The target is chromosome transmission fidelity protein 8 from Saccharomyces cerevisiae: MPSVDIDASQWQKLTQSREKQTTVITPLGMMMLEIQGELELPKDFASLARRDSPNEGRFSEQDGETLIRFGSLQIDGERATLFVGKKQRLLGKVTKLDVPMGIMHFNSKDNKVELVDVMKYKVIFKDRPLPIM

The starting design is a 74-residue minibinder: GLRRITADFKLPFTKEEVEKQIKENPSIKAKKLGDGLYAWESPISMDTDEERVEGYKELMKLKLPGKEFSVKEN

Here is the predicted structure of the unmutated complex.
């Protein structure tokens, strides 16, 4: 599976929100990403979410897009790797949800609700960050 | 490909009504994903097209009770 970019909003929800969860669209469908347990993120992960951090590895669009790309996700079978910057990665496990979730888009302008996708998997990151070696 | 499944509601609804229903009914496990976008736990499997339609109908009945709608597949 090719890499999927994680933008600043997704990164903030994954690392700094109470739920520590975000969603990502992949070629395999929408998936939930979640940091679980007492996973302790180093301080440089938080600084990488700031606008003043330089892009690592590759530039997203300059001038207003620098804050959008903060990581990339690769999934290989039941294993996932979230690459953060140039030197660190989180290891995760793909887990089937106990029940599927319908992804619903509520369009009040058109008075419609559409089933956009069915989310069946989540990726759980429990291990401490590792260097990219 | 995958069928589009849409509910057309007879009367207008608002984003606030949807969010109120989710907040006031904790047995309906839902997560807000973005503006107008929600992930709701399905009461049944949604692996086949028929299951997706039935699961969708059940979700709509639970989430917007008392509002009439019709389901359209494309």
């Amino acid at each position: 599976m090719p890499s999927v970019d994680i933008d600043a909003s997704q990164w903030q929800k994954l690392t700094q929100s109470r739920e520590k969860q975000t969603t990502v669209i992949t070629p395999l469908g929408m998936m939930m990403l979640e940091i679980q347990g007492e996973l302790e993120l180093p301080k440089d992960f938080a600084s990488l979410a700031r606008r003043d951090s330089p892009n690592e590895g590759r530039f997203s669009e300059q001038d207003g897009e620098t804050l959008i790309r903060f990581g990339s996700l690769q999934i290989d079978g039941e294993r996932a790797t979230l690459f953060v910057g140039k030197k660190q990665r989180l290891l995760g496990k793909v887990t089937k949800l106990d029940v599927p979730m319908g992804i619903m888009h509520f369009n009040s302008k058109d008075n419609k609700v559409e089933l956009v996708d069915v989310m069946k998997y989540k990726v759980i990151f429990k291990d401490r960050p590792l260097p990219i070696m | 490909g995958l069928r589009r499944i849409t509910a057309d509601f007879k009367l207008p609804f608002t984003k606030e009504e949807v969010e109120k229903q989710i907040k006031e009914n904790p047995s309906i496990k839902a997560k807000k994903l973005g503006d107008g976008l929600y992930a709701w736990e399905s009461p049944i499997s949604m692996d086949t097209d028929e299951e997706r339609v039935e699961g969708y109908k059940e979700l709509m009945k639970l989430k917007l009770p008392g509002k009439e709608f019709s389901v359209k597949e494309n």

The site centres on two target strands, roughly Met101 to Val118. The binder's first and third strands pair with them through backbone hydrogen bonds, while its side chains cover a hydrophobic patch of target Met104, Phe106, Val113 and Leu115. Every structure and change in binding here is a computed prediction, with nothing measured. Each mutant is compared with the parent, the best design so far.

What happens if binder tyrosine 38 and glutamate 41 both change to leucine? From the third strand, Tyr38 rests on target Phe106, and Glu41 on target Val99 and Met101. The pair is predicted to be harmful. Both leucines still reach the target, but their contacts with Phe106 and Val99 are gone, and the binder shifts, unpairing its first strand from target Leu115. Either mutation could be responsible.

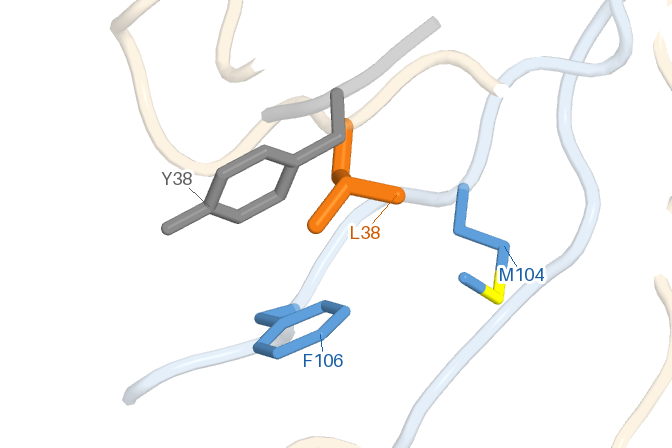
Tyrosine 38 to leucine, with the old side chain gray, the new one orange, and target Met104 and Phe106 blue. Each close-up shows one of several predicted models, with close polar atoms joined by dashes; the discussion ignores those that don't recur across predictions.

How about isoleucine 5 to lysine with phenylalanine 13 to leucine? Binder Ile5 pairs with target Leu115, while the loop residue Phe13 nestles among target Phe106 to Ser108 and Asn111 to Val113. The prediction is that this is harmful. Lys5 finds no lasting partner, Leu13 only grazes Asn111, and the binder moves. Leucine may be too small for that niche, or lysine too polar beside Leu115.

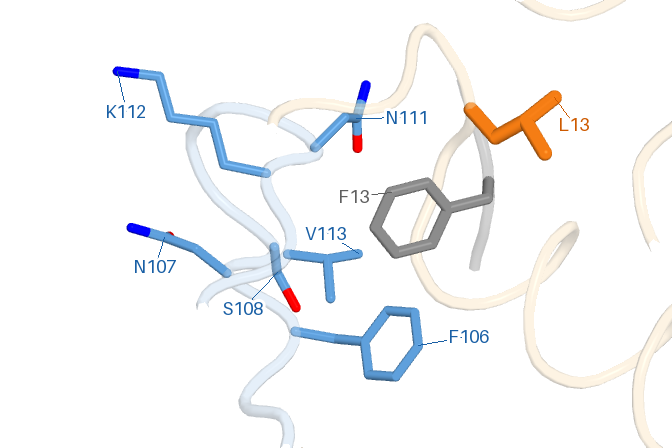
Phenylalanine 13 to leucine, among target Phe106, Asn111 and Val113.

Does methionine 46 to leucine matter? This binder loop residue lies against target Pro100, Leu115 and Val118. The mutation is predicted to be harmless but no gain, so the parent stays. Leu46 keeps Pro100 and Val118, which suggests that a shorter hydrophobic side chain does much the same job.

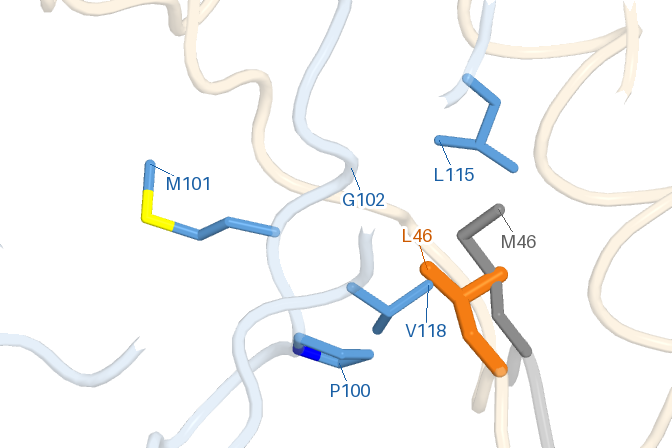
Methionine 46 to leucine, near target Pro100, Leu115 and Val118.

What does leucine 64 to tyrosine do, in a binder loop that just brushes target Phe106? It is predicted to be harmful. Tyr64 settles against Phe106, but binder Phe13 loses its packing on target Ser108 and Asn111. The added ring may disturb a neighbour that already fits well.

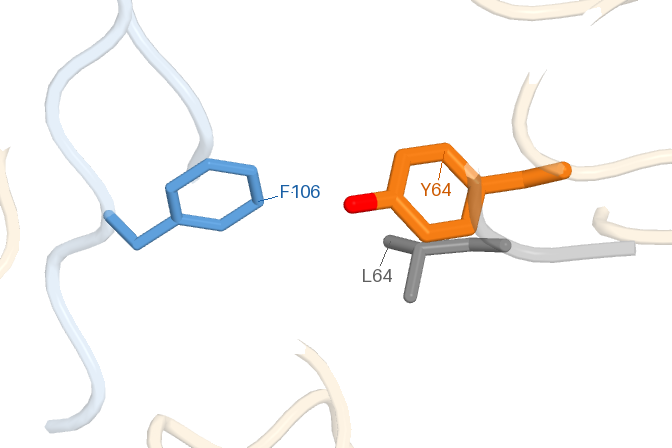
Leucine 64 to tyrosine, beside target Phe106.

What of alanine 39 to methionine with methionine 46 to phenylalanine? Binder Ala39, in the third strand, touches target Met101, and Met46 meets Pro100, Leu115 and Val118. This mutant is predicted to be very harmful. It cannot be placed reliably on the target, so there are no contacts to interpret. Crowding by either larger side chain is one possibility.

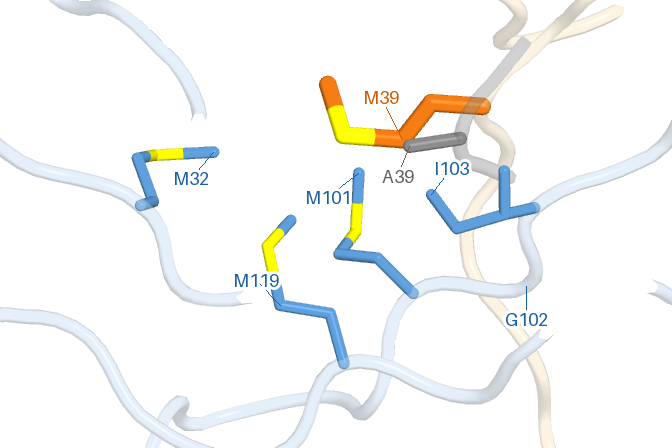
Alanine 39 to methionine, near target Met32, Met101 and Ile103.

How does tyrosine 56 to isoleucine fare? From the binder's second helix, Tyr56 contacts target Met104, Val113 and Leu115 and hydrogen-bonds to the Val113 backbone. The mutation is predicted to be helpful, and this mutant becomes the parent. Ile56 keeps only Met104, while binder Met60 gains target Phe106. A compact, nonpolar side chain may seat the helix better, outweighing the lost hydrogen bond.

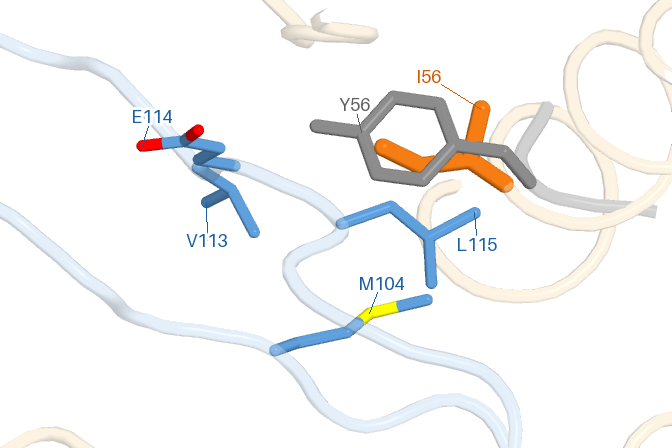
Tyrosine 56 to isoleucine, with target Met104, Val113 and Leu115.

What follows from isoleucine 5 to asparagine with tryptophan 40 to tyrosine? Binder Ile5 pairs with target Leu115, while third-strand Trp40 pairs with Gly102 and covers Met104 and Phe106. Together they are predicted to be harmful. Tyr40 misses Phe106, Asn5 moves to target Val118 and Lys120, and the shifted first strand loses its backbone bonds to Val113 and Asn111. That slippage probably matters, though neither mutation can be singled out.

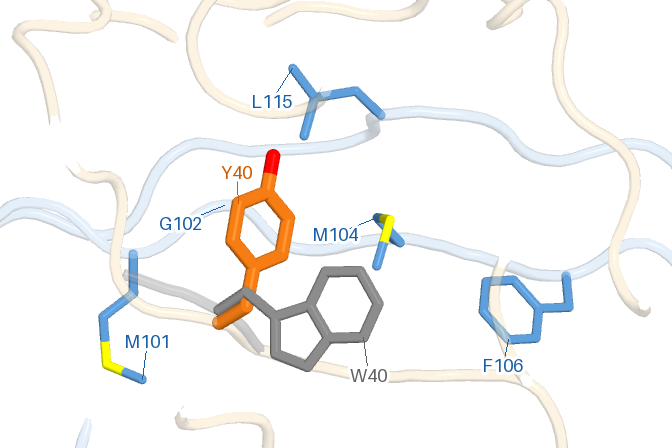
Tryptophan 40 to tyrosine, with target Gly102, Met104 and Phe106.

And glycine 36 to asparagine, where a binder loop makes a backbone hydrogen bond to target Phe106? This is predicted to be harmless, and the parent is unchanged. Asn36 keeps the bond and leans on Phe106, but binder Met60 lets go of Met104 and Phe106, perhaps cancelling the gain.

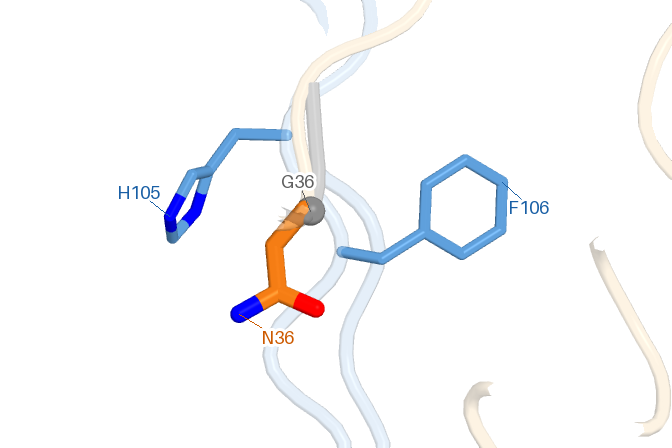
Glycine 36 to asparagine, beside target His105 and Phe106.

What about tyrosine 38 to glutamine, given that binder Tyr38 pairs with target Met104 and rests on Phe106? The predicted effect is neutral, so tyrosine stays. Gln38 preserves both contacts, suggesting that this position needs no aromatic ring.

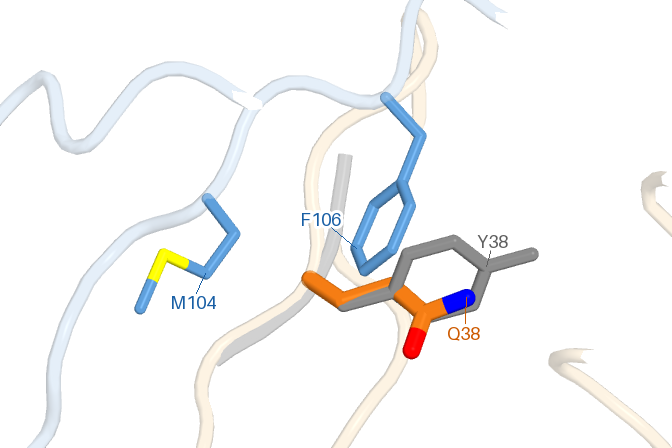
Tyrosine 38 to glutamine, with target Met104 and Phe106.

Would tyrosine 38 to valine with alanine 39 to serine change things? These binder neighbours touch target Phe106 and Met101, respectively. The pair is predicted to be harmless, and is not carried forward. Val38 keeps its backbone bond and contacts Met104 and Phe106, while Ser39 skims Met101 to Ile103. Valine suits strands and serine stays small, which may explain the tolerance.

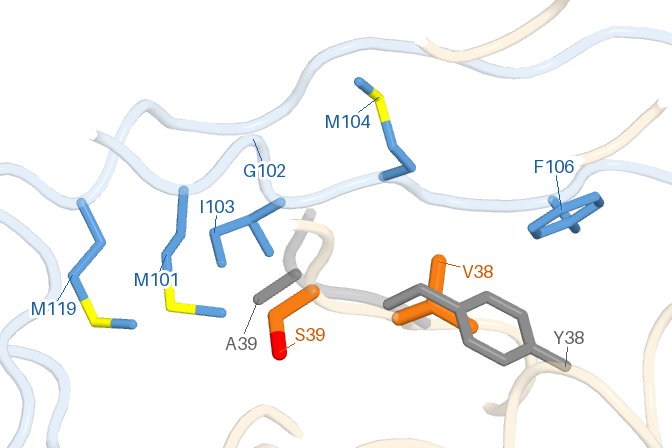
Tyrosine 38 to valine and alanine 39 to serine, near target Met101, Met104 and Phe106.

How does methionine 46 to leucine behave in the present parent, where Met46 touches only target Val118? It is again predicted to be harmless, without displacing the parent. Leu46 adds target Pro100 as binder Ser42 stops packing there, apparently an even trade.

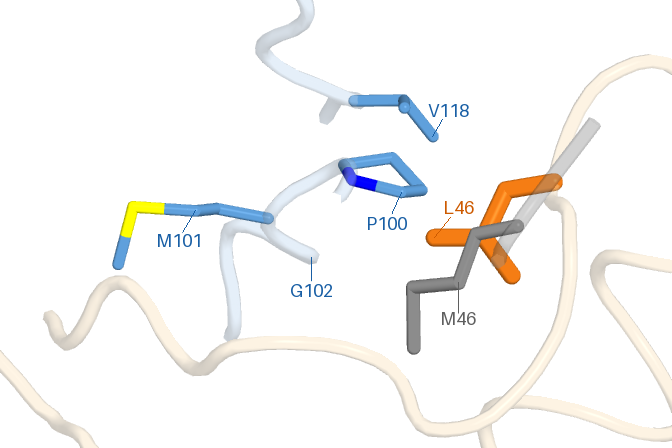
Methionine 46 to leucine, near target Pro100 and Val118.

What if methionine 46 to leucine comes with lysine 63 to leucine? Binder Met46 touches target Val118, and Lys63, in the second helix, has no stable target contact. This combination is predicted to be helpful and becomes the parent. Leu46 meets Pro100 and Val118, and Leu63 reaches target Phe106. Since Leu46 alone makes no clear difference, the gain probably depends on Leu63, which may extend the binder's hydrophobic face.

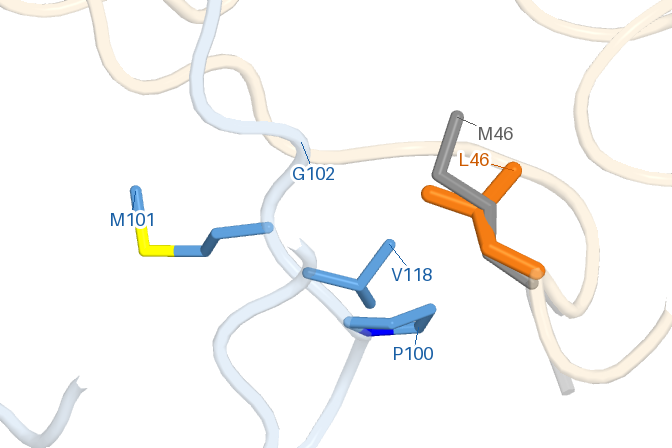
Methionine 46 to leucine, with target Pro100, Met101, Gly102 and Val118.

Does leucine 59 to isoleucine make a difference, where the binder's second helix meets target Met104? It is predicted to be helpful, and the parent takes it on. Ile59 still touches Met104, and binder Trp40 gains target Leu115, while Ile56 leaves Met104 and Leu63 leaves Phe106. Subtle repacking is plausible, but the contacts do not clearly explain the gain.

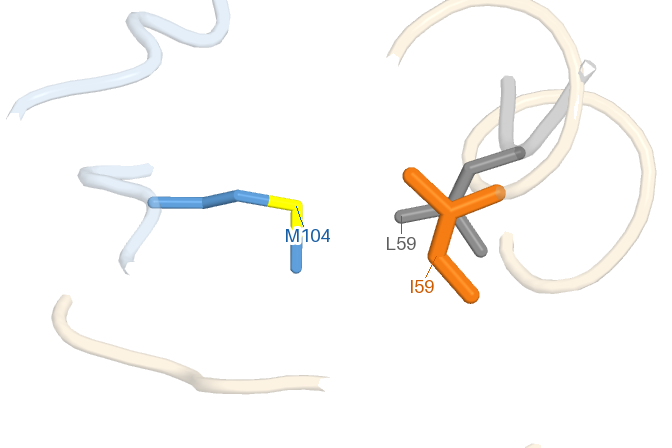
Leucine 59 to isoleucine, against target Met104.

What comes of threonine 6 to arginine with leucine 11 to glutamine? Binder Thr6, in the first strand, touches target Glu114, and the loop residue Leu11 grazes Asn111. The mutations are predicted to be harmless, and neither is kept. Arg6 lies against both Glu114 and target Lys112, so attraction and repulsion may offset each other. Gln11 remains marginal.

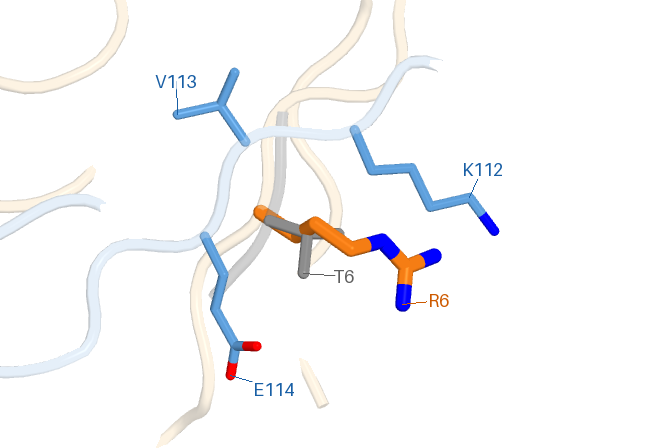
Threonine 6 to arginine, near target Lys112, Val113 and Glu114.

How about serine 45 to methionine, at a binder loop position that scarcely reaches target Pro100? The prediction is neutral, and the parent stands. Met45 hardly touches Pro100 either, so its extra length probably goes unused.

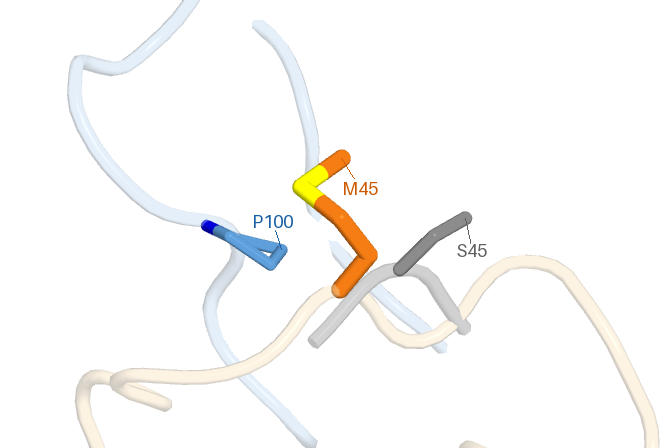
Serine 45 to methionine, beside target Pro100.

What happens with arginine 4 to lysine and lysine 31 to isoleucine? Binder Arg4 forms a salt bridge with target Glu114, while second-strand Lys31 forms one with target Glu19 and hydrogen-bonds to target Gln21. The pair is predicted to be harmless, leaving the parent in place. Those polar links vanish, but Lys4 still touches Glu114 and Ile31 lies on target Met32 and Met101. Hydrophobic contact may compensate, or the exposed salt bridges may contribute little.

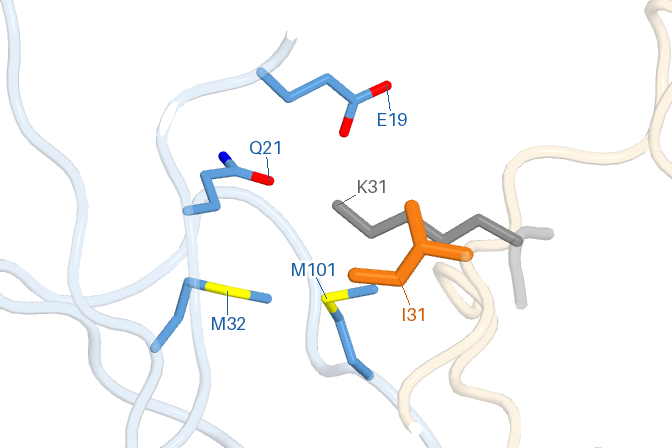
Lysine 31 to isoleucine, among target Glu19, Gln21, Met32 and Met101.

The best design carries methionine 46 to leucine, tyrosine 56 to isoleucine, leucine 59 to isoleucine and lysine 63 to leucine. Together these are predicted to be very helpful relative to the start, with moderate confidence in the modelled interface.

Its sequence is: GLRRITADFKLPFTKEEVEKQIKENPSIKAKKLGDGLYAWESPISLDTDEERVEGIKEIMKLLLPGKEFSVKEN

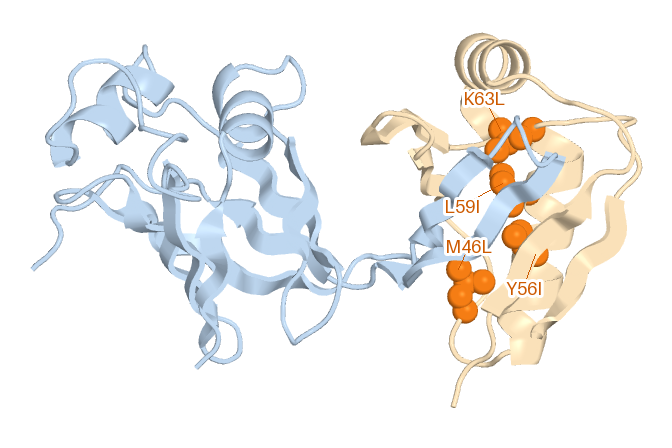
The whole final complex, with the target pale blue, the binder pale orange and the side chains that differ from the start as orange spheres.

The predictions favor a binder that pairs with both target strands: binder residues 5, 7 and 9 with target Leu115, Val113 and Asn111, and binder residues 36, 38, 40 and 42 with target Phe106, Met104, Gly102 and Pro100. Over the hydrophobic patch they favor nonpolar, nonaromatic side chains on the second helix, namely Ile56, Ile59 and Met60, with Leu63 nearby. Binder Ile5 and the large rings of Phe13 and Trp40 look worth keeping, although each is changed only alongside another mutation.

Binder position 38 accepts tyrosine, glutamine or valine, all of which reach target Phe106. Position 39 accepts small residues, position 46 takes methionine or leucine, and the salt bridges from positions 4 and 31 appear replaceable. The predictions disfavor tyrosine at 64, added bulk at 39 and 46 together, and changes that pull the binder's first strand out of its pairing with the target.